The binder covers a surface of methylthioribulose-1-phosphate dehydratase, from a Planctomycetota bacterium, where two helices and their neighboring loops meet. Alanine and leucine side chains give the helices a nonpolar patch, with arginines and acidic residues around it. The binder is a 64-residue miniprotein that meets this surface with its strands and loops. All structures and effects on binding described here come from computational prediction, not from laboratory measurement.

Target sequence: MSDAILTALAGEAARLAGLGLMACTGGNLSAVIEREPLIVAMSPSGVDKGQLKPADFIRVGRDAKALPPETRKPSDEALVHLRIYQATGAQAVCHGHPPHAVALSMDAGPRIEMRGIEMMKALSGTTTHLCERTLPVVENSQDMEELTARVLAARIEHMPAVLVRGHGVYAWGANVRDAARHLETVEWLCRVLLLMRSTGIALGALAPPVRESGGPEVRKSHG

Starting binder sequence: MVEVEVKEVDPQKGDRVTKLKIDESDLDELEYEEGNTLNVFRNAKGELEAFVSNPNSRIVKLKQ

At the start, the binder's Val9, Phe41 and Phe51 lie along the target helix that carries Ala149, Leu152 and Ala153. Binder Pro11 and Gln12 hydrogen-bond to the target backbone at Glu139 and Val137, respectively, and binder Glu49 pairs with target Arg155. The loop after the binder's fourth strand reaches target Asp63, Arg83 and Ala87. Each variant is made from, and compared with, the best design so far, called the template. Substitutions always refer to the binder.

The first variant is D28E+V52A. Predicted verdict: an improved binder. Position 28, in the binder's helix, has no lasting contact with the target as either Asp or Glu. On the fourth strand, the backbone of Val52 hydrogen-bonds to target Arg83, whereas Ala52 only grazes target Arg83 and Glu145. Elsewhere, binder Ser57 gains a backbone hydrogen bond to that arginine, binder Asn39 settles against target Ala149, and binder Ile59 leaves target Leu152. The smaller residue at 52 may let the adjoining loop sit differently, but neither substitution is tested alone. Both enter the template.

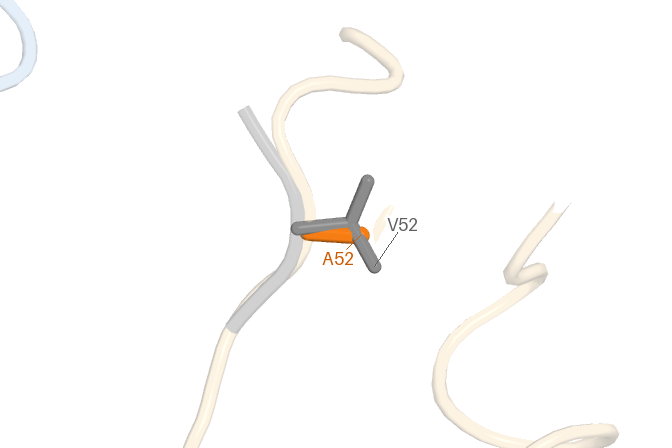
Close-up of V52A with no target residue near enough to draw; in the close-ups, the old side chain is gray, the new one orange and target residues blue. Only one of the repeated predictions is pictured each time, with dashes for its possible hydrogen bonds; the text follows the consensus of the predictions, so the two can differ.

The Q12R variant's engagement with the target is predicted to fade. Binder Gln12 rests against target Pro110 and hydrogen-bonds to the backbone of target Val137. With arginine there, the binder cannot be placed reliably, so there are no new contacts to compare. A longer, positively charged side chain plausibly fits poorly where a neutral amide meets the target backbone. The template keeps Gln12.

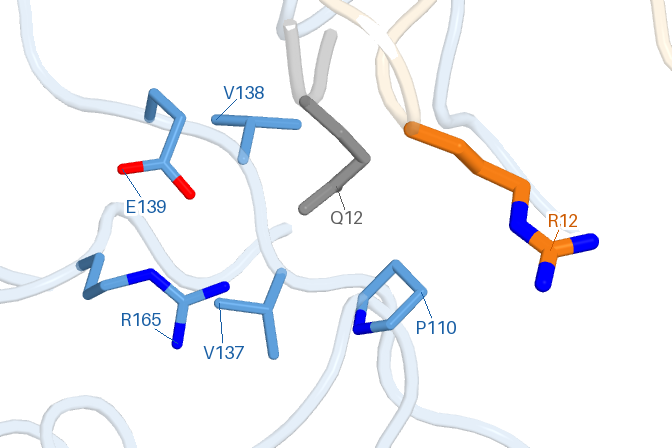
Q12R beside target Pro110, Val137, Val138, Glu139 and Arg165.

All told, the I59S variant is expected to bind the target far more weakly. In the template, loop residue Ile59 leans on target Gln86 and Ala87, while the serine variant yields no trustworthy bound arrangement. Serine is small and polar, and the size of the loss suggests that this loop needs a nonpolar anchor on the target helix. Ile59 stays in the template.

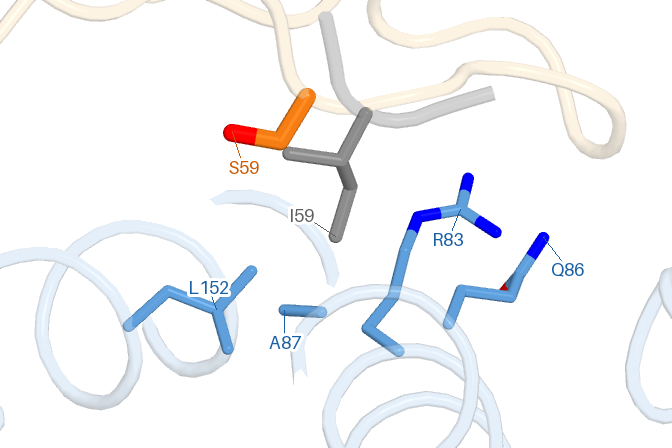
I59S with target Arg83, Gln86, Ala87 and Leu152.

In the presence of A44H+I59M, modelled binding to the target appears enhanced. Binder Ala44, in a loop, only brushes target Arg155, but the larger histidine lies against target Ile156. Met59 keeps the binder's nonpolar contact with target Ala87 and exchanges target Gln86 for Leu152. Among other shifts, binder Lys45 gains a salt bridge to target Glu157 and the backbone of binder Ser53 bonds to target Arg83, while binder Val9 parts from target Arg150. Either new side chain could help by covering nonpolar surface, so the credit cannot be divided. Both are carried forward.

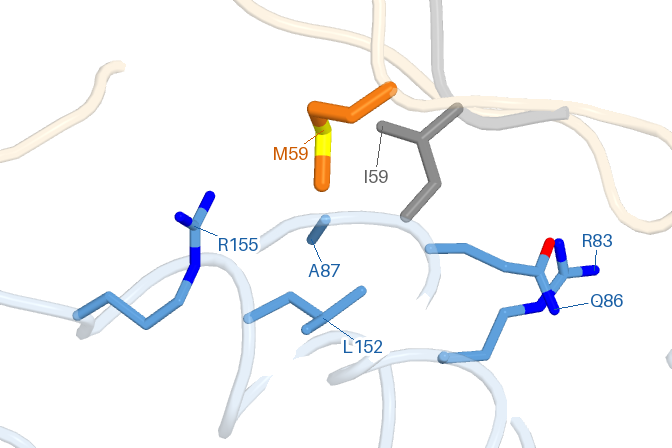
I59M with target Arg83, Gln86, Ala87, Leu152 and Arg155.

F41Y+P55Y against the target: predicted unfavorable. On the binder's third strand, Tyr41 keeps the phenylalanine's contacts with target Leu152 and Ala153 and adds a hydrogen bond to target Arg155. Binder Pro55 touches target Arg62 and Asp63 and bonds to that arginine through its backbone. Tyr55 keeps target Asp63, reaches Leu79 and hydrogen-bonds to Glu145, but gives up Arg62. The binder's Lys45 salt bridge and Ser53 backbone bond also disappear. Replacing a rigid proline with a bulky ring may disturb the loop by more than the new hydrogen bonds repay, although Tyr41 could share the blame. Neither is kept.

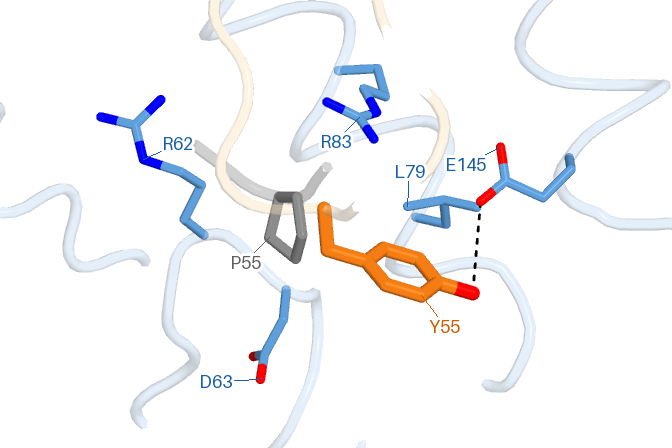
P55Y among target Arg62, Asp63, Leu79, Arg83 and Glu145.

Variant A52P behaves in the prediction as a severely compromised binder. In the current template, the backbone of Ala52 hydrogen-bonds to target Arg83; with proline, no dependable placement of the binder emerges. Proline lacks an amide hydrogen and restricts backbone angles, so it probably distorts the end of the fourth strand and the loop that follows. The template retains Ala52.

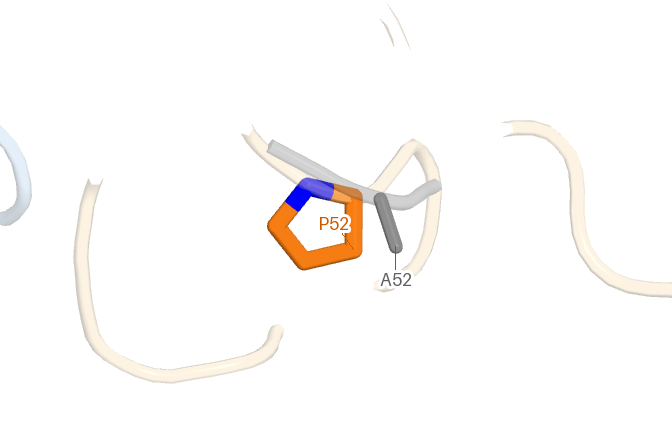
A52P, with no target residue close enough to be shown.

Next is the P11I+D15L variant. Predicted verdict: a greatly impaired binder. Binder Ile11 preserves the proline's contacts with target Val138, Ala153 and Ala154 and its backbone bond to target Glu139, losing only target Arg150. On the second strand, binder Leu15 touches target Glu146, where Asp15 places a like charge. Binder Val9 even gains contact with target Arg150 and Ala153. These contacts do not explain so large a loss. Reduced loop rigidity at 11 and excess bulk at 15 are both possible, and the template is unchanged.

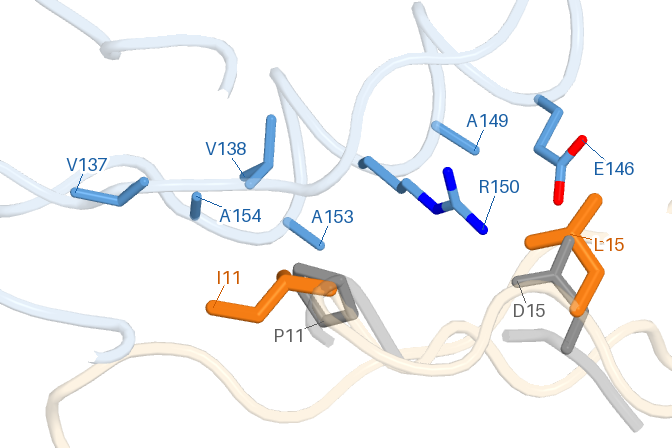
P11I+D15L with target Val137, Val138, Glu146, Ala149, Arg150, Ala153 and Ala154.

The D15A variant's engagement with the target is predicted to intensify. Binder Asp15 holds a negative charge near target Glu146, and alanine replaces that likely repulsion with a small, neutral contact. Binder Lys7 now forms a salt bridge with target Asp143, binder Asn39 hydrogen-bonds to target Glu145, and binder Phe41 extends onto target Ala149. The binder's Lys45 salt bridge and Ser53 backbone bond lapse, as does the contact of binder Pro11 with target Arg150. Removing the charge seems to let the sheet settle against the acidic end of the target helix. Ala15 joins the template.

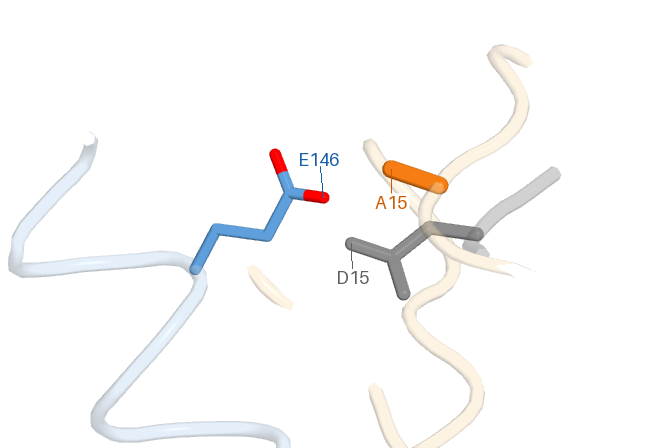
D15A next to target Glu146.

All told, the A15I variant is computed to bind the target far more weakly. Binder Ile15 touches target Glu146 just as alanine does, but the newly gained contacts of binder Lys7, Asn39 and Phe41 all vanish. Contacts from binder Val9 to target Arg150 and from binder His44 to target Glu157 appear instead. The likely reading is that a bulky side chain props the sheet away from the helix, which would also fit the earlier variant containing Leu15. Alanine remains.

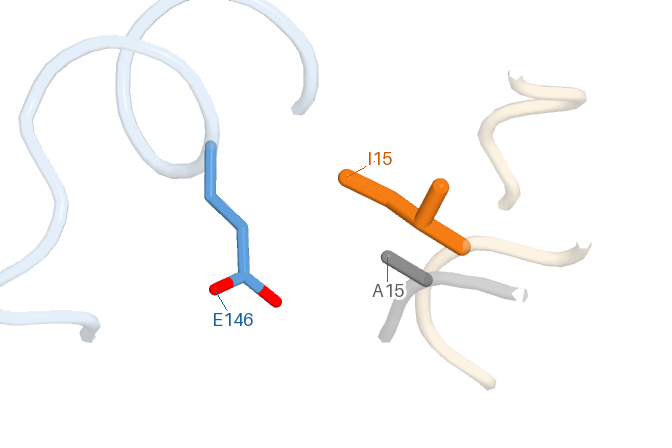
A15I next to target Glu146.

In the presence of S57E, predicted binding appears sharply diminished. Binder Ser57 hydrogen-bonds through its backbone to target Arg83. Glu57 instead lies against that arginine and forms a salt bridge with it, while its backbone bonds to target Gln86. It also brings a negative charge near target Glu145. Farther off, binder Lys7 loses target Asp143, binder Phe41 loses target Ala149, and binder Phe51 loses target Thr148. Repulsion or added bulk may shift the binder enough to outweigh the salt bridge. The template keeps Ser57.

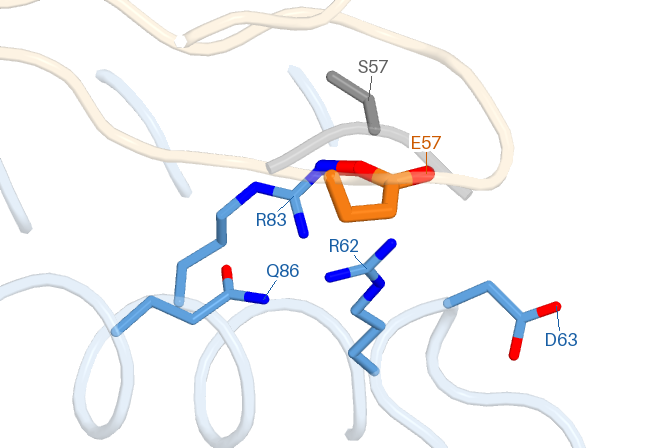
S57E with target Arg62, Asp63, Arg83 and Gln86.

M59V against the target: computed to be favorable. Binder Met59 contacts target Ala87 and Leu152; valine keeps both and adds target Arg83 and Gln86. The backbone of binder Ser57 also gains a hydrogen bond to target Gln86. A compact, branched side chain apparently lets the loop draw closer while supplying the nonpolar surface that serine lacks at this position. Val59 is carried forward.

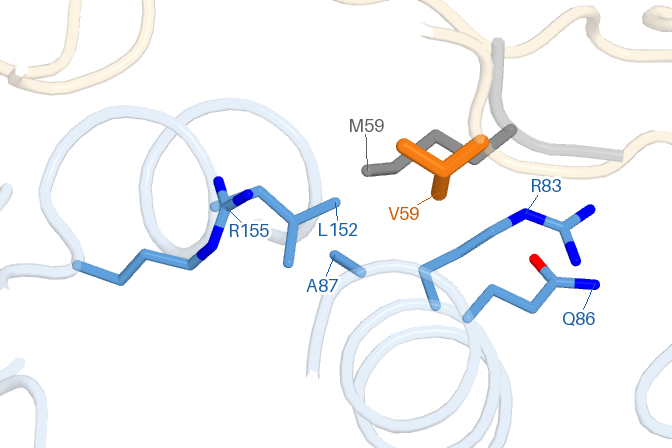
M59V with target Arg83, Gln86, Ala87, Leu152 and Arg155.

Variant H44L behaves, as modelled, as a compromised binder. Binder His44 rests on target Ile156 and hydrogen-bonds to the backbone of target Arg155. Leucine touches both residues, but its side chain cannot make that bond. In addition, binder Val59 loses target Leu152 and takes over from binder Ser57 the backbone bond to target Gln86. The polar ring of histidine thus seems to offer something that nonpolar contact alone does not. His44 stays.

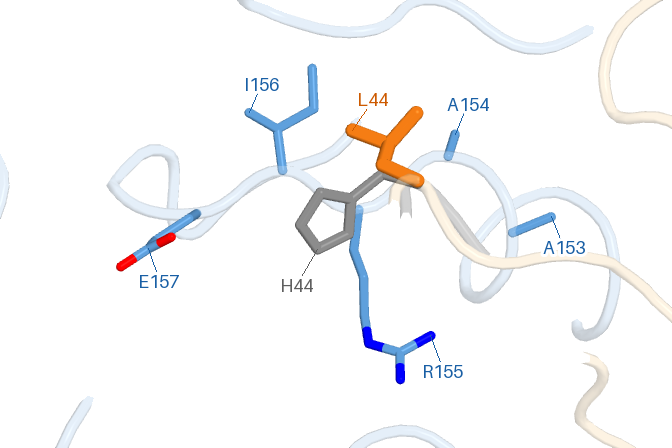
H44L beside target Ala153, Ala154, Arg155, Ile156 and Glu157.

For the N56E variant, the predicted verdict is a roughly equivalent binder. Binder Glu56 keeps the asparagine's backbone hydrogen bond to target Arg62 and adds a salt bridge to it, but also sits near the like charge of target Asp63. Binder Ser57 loses its bond to target Gln86. Attraction and repulsion may about cancel, and the template retains Asn56.

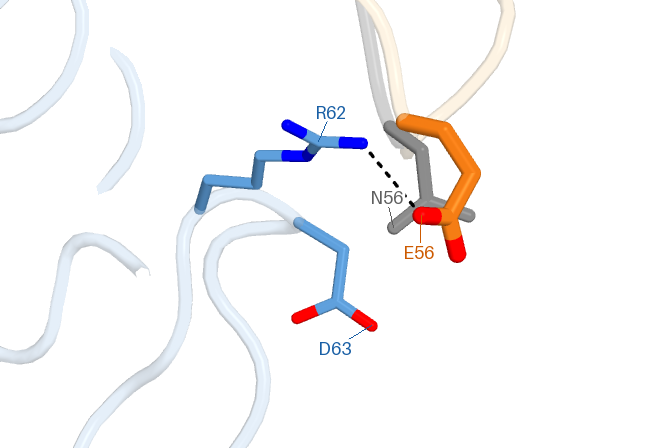
N56E beside target Arg62 and Asp63.

The S57A variant's engagement with the target is expected to weaken. The backbone of binder Ser57 bonds to target Arg83 and Gln86. Alanine keeps the bond to the glutamine and touches target Arg62, but loses the bond to target Arg83, as glutamate does at this position. Serine may support a loop shape that presents the backbone to that arginine, and it remains in the template.

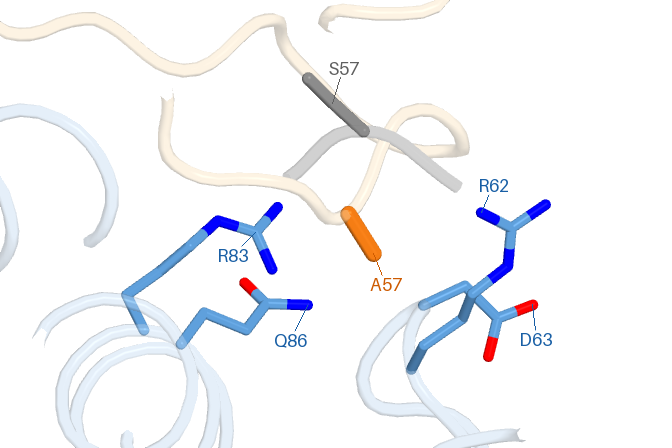
S57A with target Arg62, Asp63, Arg83 and Gln86.

All told, the Q12M+R58E variant is predicted to bind the target more weakly. Binder Met12 keeps contact with target Pro110 and spreads onto target Val138 and Glu139, but forfeits the glutamine's hydrogen bond to the backbone of target Val137. Binder Glu58 turns a like-charge pairing with target Arg62 into close contact and a salt bridge, and hydrogen-bonds to target Gln86. Since that change looks helpful locally, the lost bond at 12 is a plausible cause, but the two substitutions are not separated. Neither is adopted.

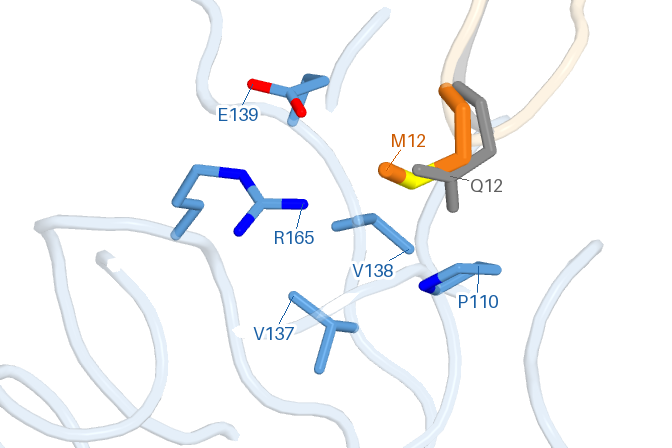
Q12M beside target Pro110, Val137, Val138, Glu139 and Arg165.

The best design overall is the template established by M59V, which differs from the start by D15A+D28E+A44H+V52A+I59V. Its predicted binding is far better than that of the starting design, and its interface is modelled with confidence.

Final binder sequence: MVEVEVKEVDPQKGARVTKLKIDESDLEELEYEEGNTLNVFRNHKGELEAFASNPNSRVVKLKQ

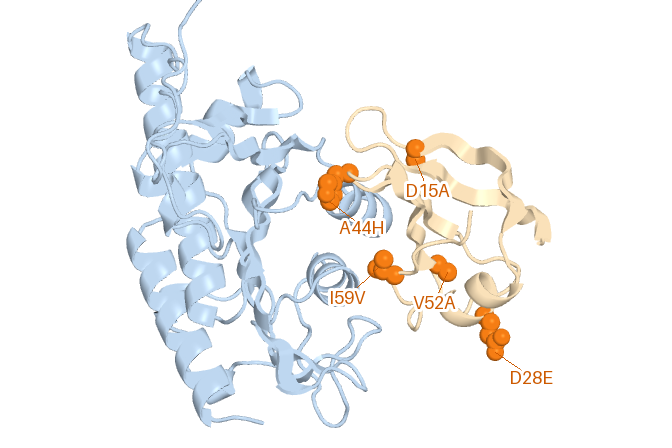
The whole final complex, with the target in pale blue, the binder in pale orange and the side chains that differ from the start as orange spheres.

The predictions favor a binder that lays a nonpolar face over target Ala149, Leu152 and Ala153. Binder Val9, Pro11, Phe41 and Phe51 supply it here, although none is varied alone. Complementary polar groups surround that face: binder Lys7 meets target Asp143 and Glu146, binder Asn39 meets target Glu145, binder Glu49 meets target Arg155, and binder Glu31 meets target Arg62. At binder positions 12 and 44, the favored residues are glutamine and histidine, whose side chains hydrogen-bond to the target backbone. Binder position 15 does best small and uncharged, 57 as serine with its backbone bonded to target Arg83, and 59 compact and nonpolar, with valine the best of those tried.

In the binder, the predictions argue against acid or bulk at 15, proline at 52, serine at 59, arginine at 12, leucine at 44 and the paired tyrosines at 41 and 55. They also counsel caution with glutamate at binder positions 56 to 58. The target's Arg62 and Arg83 offer salt bridges there, but its Asp63 and Glu145 lie close by, and no variant that adds such a bridge is predicted to bind better than its template.